Q: This site has a single histidine, just past the end of a strand. What makes such a residue interesting to a binder, and what are we starting from?

The target, a phage gp6-like head-tail connector protein from Weeksellaceae: MKTLKERLRGLFDLTSKDETAEELYIILDDYISSVAVRLEREYNFKDFETGEDVGGDCFVTPPSKGEFYVAHKGIYEVMQVTHVYDSSRRAGTIYLKKARDLKPAG

The starting design, an 84-residue minibinder: SEIDRELRFMGARIQGDQTIYRFEYRDNIIRVVEDYANNRIYVKAIRRDDDGRLEIVARTILRLSDIDESPEEIAKDFIRENGL

A model of the two together, with the target as the first chain:
Amino acid sequence: MKTLKERLRGLFDLTSKDETAEELYIILDDYISSVAVRLEREYNFKDFETGEDVGGDCFVTPPSKGEFYVAHKGIYEVMQVTHVYDSSRRAGTIYLKKARDLKPAG
Amino acid sequence: SEIDRELRFMGARIQGDQTIYRFEYRDNIIRVVEDYANNRIYVKAIRRDDDGRLEIVARTILRLSDIDESPEEIAKDFIRENGL
């Protein structure tokens, strides 16, 4: 597996500006994604009104109370966020209340 | 197959010009991102390391316009191809 430095040096072997730009994009995306994922924490989602588990997501910075989480099935208001400080567990729970639907017409 | 039985859809979010789908398969998070602005699909397997931090253990990039499969089928193919 090549290091980041080795991959960047490889750009100087390319003869096309378009090829160089594409390879640089891939290198940057790989690096940024790896850093971002290691900073992410998992959060459980619960329905604010019922307390039922409704899924989860990973965030570096979770949405706060009063902000909105835009999902495929609709828009949800963040009603509460609880945090658990433990490196071996999920970082907390985000309680959601449906604000509006984003589903296709029909 | 075990993949068909064990793959669970955990939700999706819309972020800008991307739709980010999340699946679980055993101890893996399988993230499928449709990036409409760049005509790409990013697929990642994410697992906890020994310290409990998330890390990418497999990845691929596909051209969105070339793909006629659902995010669920993309995730299944990815799991098979990477032996997850």

A: The histidine is H72. Its ring is flat, aromatic and polar, so a partner can stack against it or hydrogen-bond to it. Around it the target is heavily charged: D29, D30, E40, E42 and D57 are acidic, while R38, R41, R89 and R90 are basic. The starting binder lays its first strand alongside, with A12 pairing backbone to backbone with H72 and I14 doing the same with V70. Its fifth strand covers the target's helices around S33 and V37. Everything said here about structure or binding is a prediction from modelling; none of it has been measured.

Q: The starting design is the current lead, then. The first candidate changes two neighbors on strand 2: Y to V at position 21 and R to F at position 22. How does it do?

A: It is expected to reduce affinity greatly, so the lead stays. Y21 only grazes H72, but R22 forms a salt bridge with the target's D57 and hydrogen-bonds to Y69 and to the backbone of G56. With both mutations the model cannot place the binder confidently, so there are no new contacts to read. Phenylalanine has no charge to offer D57, which may matter, but the pair doesn't show which mutation does the harm.

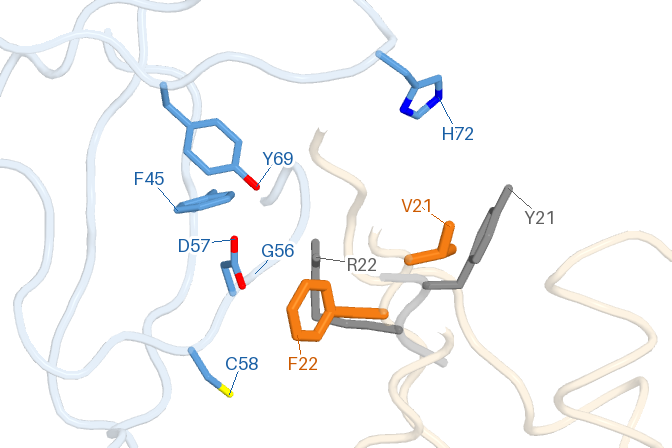
Y to V at position 21 and R to F at position 22, near target residues D57, Y69 and H72, with the old side chains gray, the new ones orange and the target blue. Only one of the repeated predictions is pictured each time, with dashes for its possible hydrogen bonds; the text follows the consensus of the predictions, so the two can differ.

Q: Now two arginines on strand 5 are cut back: R to S at position 53 and R to G at position 59.

A: Affinity is expected to stay about the same, and the lead is kept. R53 lies against the target's R38, a like charge, and R59 makes a salt bridge with D30. Both contacts vanish, as do D49's salt bridge with R38 and L54's packing on V37. Perhaps these surface charges contribute little overall, with R53's awkward neighbor offsetting what R59 offers.

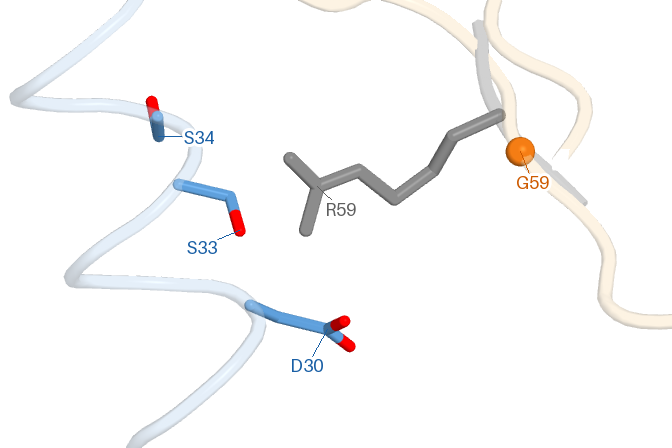
R to G at position 59, facing target residues D30, S33 and S34.

Q: What if leucine goes in twice, R to L at position 13 on strand 1 and I to L at position 56 on strand 5?

A: This candidate is predicted to destabilize the complex severely, and it is dropped. In the lead, R13 pairs its charge with D57 and lies on Y69, while I56 packs on S33 and V37. The changed binder has no reliably modelled position. Leucine cannot replace the charge that R13 holds near D57, a possible reason, though the two mutations are not separated.

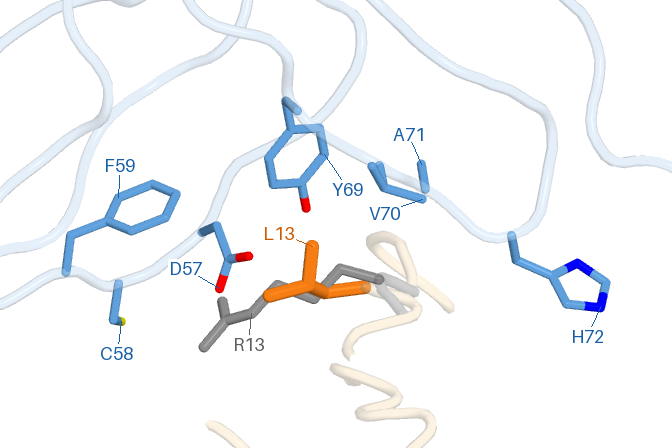
R to L at position 13, laid onto the earlier design's pose, near target residues D57, Y69 and H72.

Q: Take position 56 alone, then, and go from I to Q.

A: That is expected to enhance affinity, so Q56 is carried forward in a new lead. The isoleucine packs on S33 and V37. The glutamine keeps that packing, extends it to S34, and adds hydrogen bonds to D30 and S33. A likely reason is that its longer, unbranched side chain reaches more of this helix surface. Nearby, R59 also gains a hydrogen bond to S33, while R53 moves off R38.

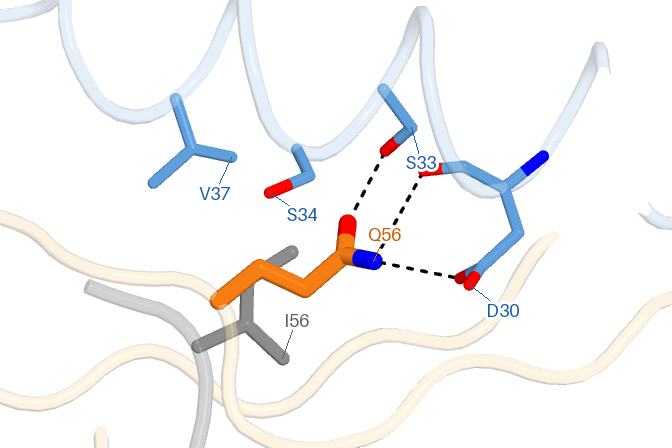
I to Q at position 56, against target residues D30, S33, S34 and V37.

Q: Back on strand 2, the next candidate swaps one basic residue for another: R to K at position 22.

A: The complex is predicted to be about as stable as before, and the lead stands. In this lead R22 bridges to E42 and hydrogen-bonds to the backbone of G56. Lysine keeps the bond to G56 but loses the salt bridge. It is still positively charged among acidic neighbors, which may be why so little changes.

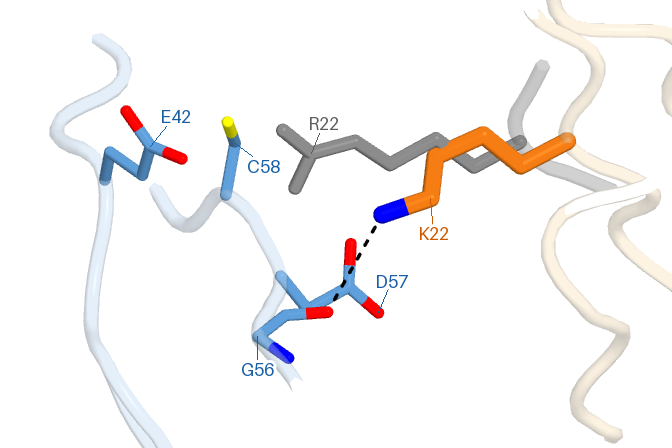
R to K at position 22, near target residues E42, G56 and D57.

Q: And L to Q at position 54, on strand 5?

A: It is expected to reduce affinity, so L54 stays. The leucine packs on E40, R41 and C58. The glutamine leaves all three, turning to V37, where it packs and hydrogen-bonds to the backbone. D49 also loses its salt bridge with R38. The inference is that the new polar contact does not make up for the leucine's fit.

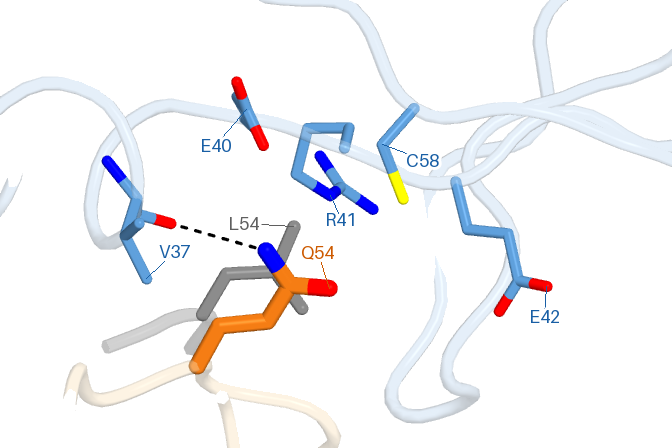
L to Q at position 54, among target residues V37, E40, R41 and C58.

Q: Position 56 again, this time from Q to L.

A: Little change in affinity is expected, and the lead keeps its glutamine. Leucine gives up the hydrogen bonds to D30 and S33 yet still packs on S33, S34 and V37. K44 also lets go of S33 and V37. Since leucine and glutamine are similar in length, reach along the helix may count for more here than the hydrogen bonds.

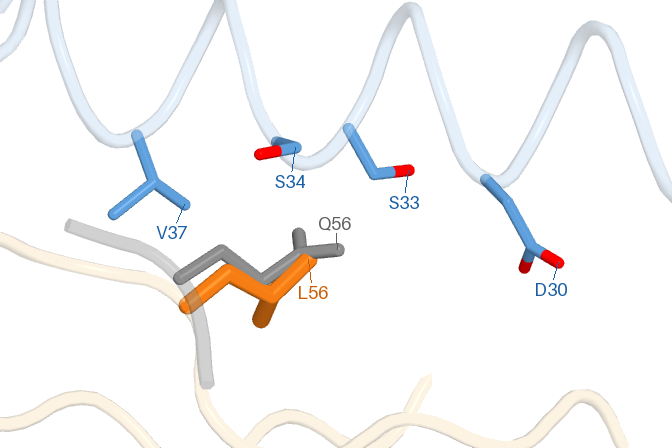
Q to L at position 56, against target residues D30, S33, S34 and V37.

Q: What about I to L at position 14, on strand 1?

A: The complex is predicted to hold its stability, with no meaningful gain or loss, so I14 remains. Both residues pair backbone to backbone with V70, and the leucine also packs on it. The two side chains are equally greasy and the same size, which probably explains the similar result.

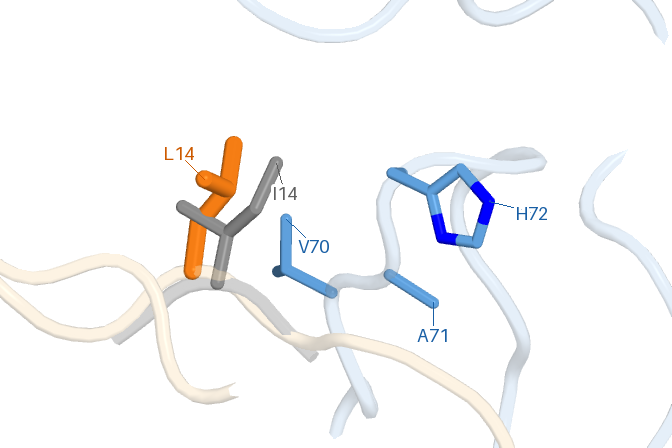
I to L at position 14, beside target residues V70, A71 and H72.

Q: The following candidate fills a glycine and replaces a charge: G to I at position 11 on strand 1, and R to Y at position 48 on strand 4.

A: It is predicted to stabilize the complex, and both mutations join the current lead. G11 touches nothing steadily, whereas I11 packs on Y69, A71 and H72. R48 has a salt bridge with E42 but sits close to the like charge of R89. Y48 hydrogen-bonds to E42 and still packs on R89. Added greasy surface at position 11 is a plausible source of the gain, but the mutations came together, so neither can claim it.

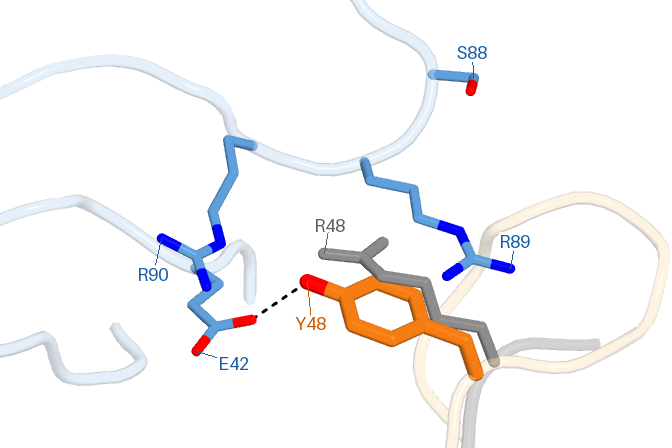
R to Y at position 48, near target residues E42, R89 and R90.

Q: With I11 and Y48 in place, try A to V at position 12 and L to D at position 54.

A: A large loss of affinity is expected, and the lead is unchanged. A12 pairs its backbone with H72 and packs on it, and L54 packs on E40, R41 and C58. No trustworthy placement survives the two mutations. Aspartate would bring a negative charge close to E40, a reasonable suspect, but valine's share is unknown.

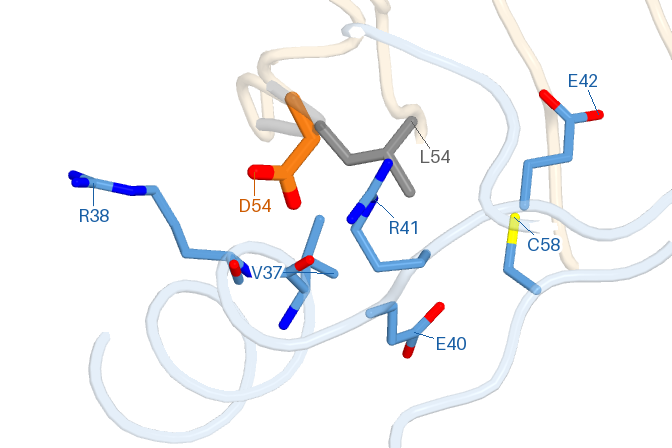
L to D at position 54, laid onto the earlier design's pose, near target residues E40, R41 and C58.

Q: Next, I to L at position 46 on strand 4, together with R to H at position 59 on strand 5.

A: This pair is predicted to destabilize the complex, so it goes no further. L46 packs on V37 just as I46 does. R59 has a salt bridge with D29 and packs on D30 and S33; H59 keeps a hydrogen bond to D29 and packs on both aspartates. Elsewhere, L54 comes away from E40 and R41. The direct contacts change too little to explain the result, and the pair leaves the cause open.

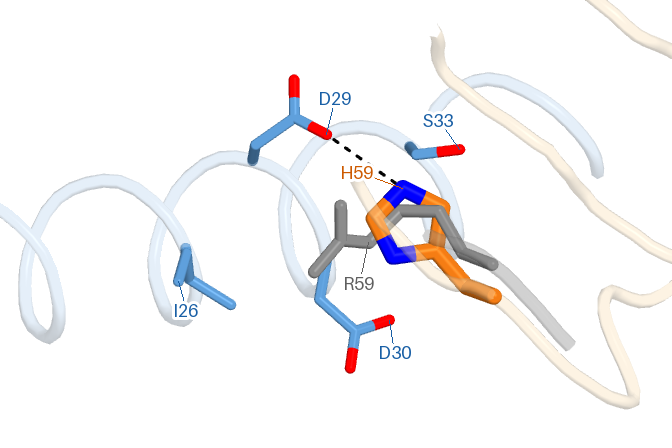
R to H at position 59, near target residues D29, D30 and S33.

Q: Two asparagines now: M to N at position 10 on strand 1 and K to N at position 44 on strand 4.

A: Together they are expected to enhance affinity, and both are carried into the new lead. M10 merely brushes H72, while N10 hydrogen-bonds to the backbone of G56. R22 regains its own bond to that backbone. K44 had a hydrogen bond to S33 and packed on V37; N44 hardly reaches either. The small polar side chain at position 10 may suit the exposed backbone there, but how the gain divides between the mutations is unknown.

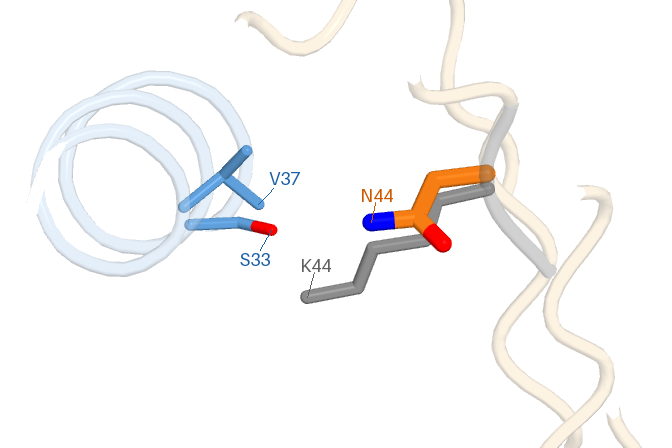
K to N at position 44, near target residues S33 and V37.

Q: Asparagine also appears in this candidate: D to N at position 49 and Q to N at position 56.

A: It is expected to reduce affinity, so D49 and Q56 stay. N49 loses the salt bridge with R38. N56 keeps a hydrogen bond to S33 and some packing on V37, but loses D30 and S34. Asparagine is shorter than glutamine, which may explain the lost reach at 56. How much each mutation costs cannot be told from the pair.

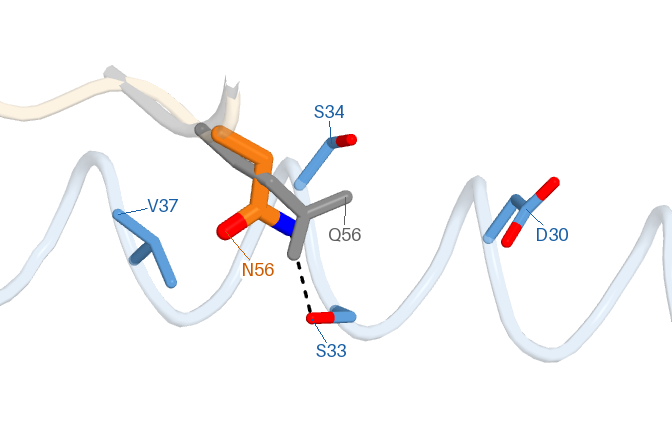
Q to N at position 56, against target residues D30, S33, S34 and V37.

Q: How does the current lead respond to I to P at position 14 along with Y to D at position 48?

A: The complex is predicted to be destabilized, and neither mutation is kept. P14 packs on V70 but loses the backbone pairing. D48 trades the tyrosine's hydrogen bond to E42 for a salt bridge with R89. N10 and R22 both lose the backbone of G56, and I11 leaves F45. Proline fits poorly into paired strands, a likely contributor, though aspartate may share the blame.

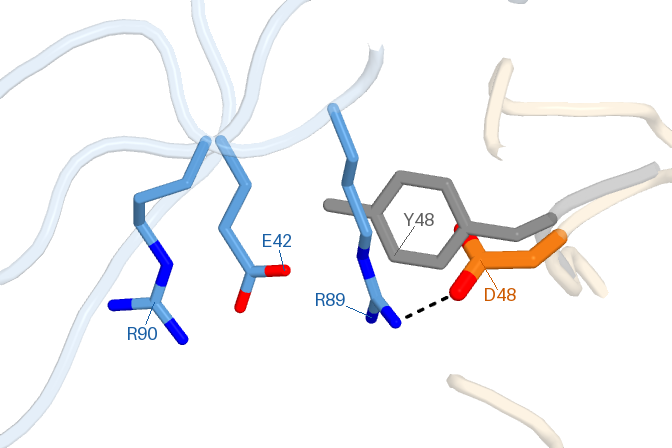
Y to D at position 48, near target residues E42, R89 and R90.

Q: Position 54 once more, with a subtle change: L to I.

A: Despite the resemblance, it is expected to reduce affinity greatly, and L54 is retained. I54 still packs on E40, R41 and C58, and even adds V37, so its own contacts don't explain the result. Farther away, N10 loses G56, I11 loses F45, and Y48 no longer packs on E42. Isoleucine branches closer to the backbone than leucine does, so a difference in shape is one possible cause.

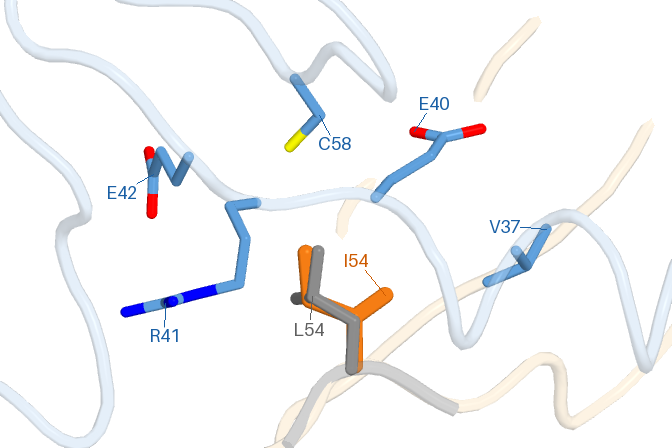
L to I at position 54, among target residues V37, E40, R41 and C58.

Q: At the start of strand 1, consider F to L at position 9.

A: That is predicted to destabilize the complex, and the phenylalanine stays. F9 packs on H72, while L9 has no lasting contact with the target. The likely reason is that leucine lacks the broad aromatic face that can lie against the histidine.

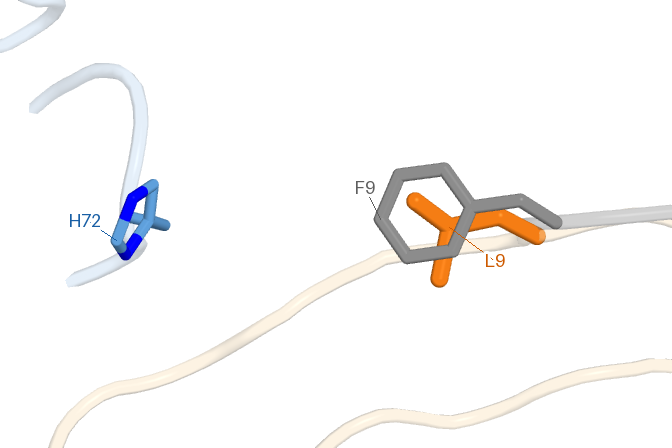
F to L at position 9, beside target residue H72.

Q: Another pair: I to K at position 14 and L to V at position 54.

A: Affinity is expected to drop sharply, so the lead holds. K14 loses the backbone pairing with V70 and only skims that residue. V54 packs on V37 but leaves E40, R41 and C58. N10's bond to G56 and Q56's bond to D30 also disappear. Valine is smaller than leucine and may cover less of the surface, but lysine's part cannot be separated.

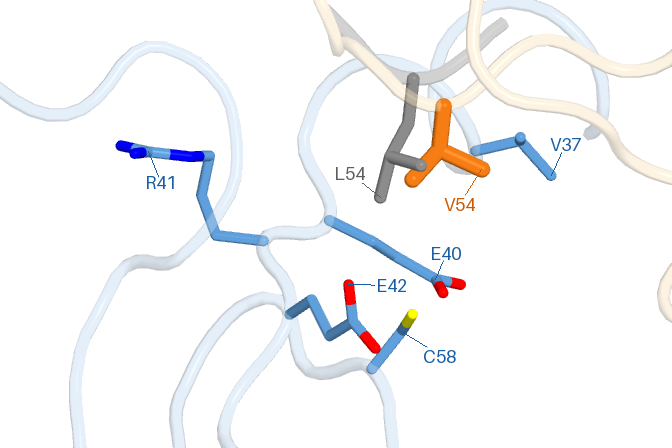
L to V at position 54, among target residues V37, E40, R41 and C58.

Q: And Q to V at position 56?

A: It is expected to reduce affinity, and Q56 is kept. The glutamine hydrogen-bonds to D30, S33 and S34, and packs on S33, S34 and V37. Valine retains only the packing on S34 and V37. R59 shifts from S33 to a salt bridge with D30, and R40 loses Y25. Valine's short, branched side chain probably reaches too little of the helix.

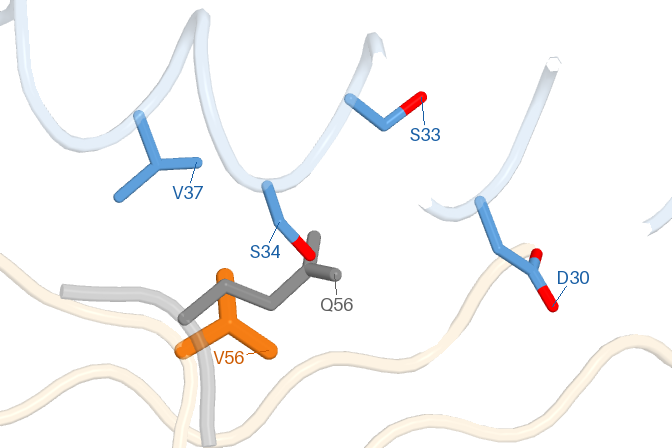
Q to V at position 56, against target residues D30, S33, S34 and V37.

Q: What happens with T to M at position 19 on strand 2 and I to V at position 29 on strand 3?

A: The pair is predicted to destabilize the complex, so the lead remains as it was. T19 has no steady contact, and M19 only skims H72. I29 lightly touches E42 and C58, and V29 loses even that. Such faint contacts do not account for the result, and the mutations are not separated.

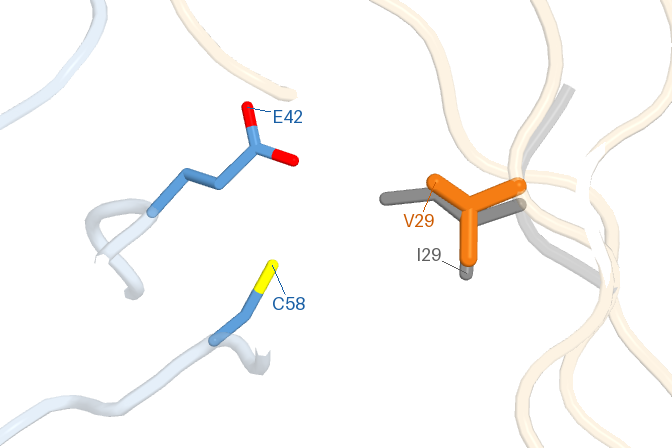
I to V at position 29, near target residues E42 and C58.

Q: Which design comes out best overall, and how does it compare with the start?

A: The best is the lead carrying N10, I11, N44, Y48 and Q56, with a large predicted gain in affinity over the starting design.

The best design: SEIDRELRFNIARIQGDQTIYRFEYRDNIIRVVEDYANNRIYVNAIRYDDDGRLEQVARTILRLSDIDESPEEIAKDFIRENGL

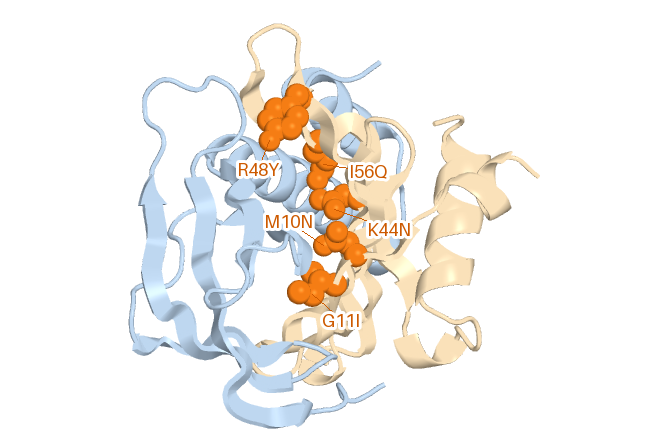
The whole final complex, with the target pale blue, the binder pale orange, and the side chains that differ from the start as orange spheres.

Q: What does this target want from a binder?

A: The predictions favor a first strand that pairs with V70 and H72 through its backbone. Position 9 wants an aromatic side chain over H72. Position 14 takes isoleucine or leucine; proline and lysine appear only in losing pairs. Asparagine at 10 and isoleucine at 11 look favorable, but each arrived with another mutation.

Near D57 and E42, position 22 wants a positive charge, and lysine serves about as well as arginine. R13 is probably worth keeping for the same reason, though its only replacement was tested in a pair.

On strand 5, position 54 is the strictest. It wants leucine: glutamine alone is worse, and isoleucine alone is much worse. Position 56 wants a long side chain without a branch beside the backbone. Glutamine and leucine are predicted to be nearly equal there, while isoleucine and valine are weaker.

Tyrosine at 48 suits the space between E42 and R89, and D49 faces R38, but the evidence for both comes from pairs. Not every charge matters: R53 and R59 could be removed together from the starting design at little predicted cost. What to avoid, then, is disrupting the first strand's pairing, shortening the reach at 56, or treating similar greasy residues as interchangeable at 54.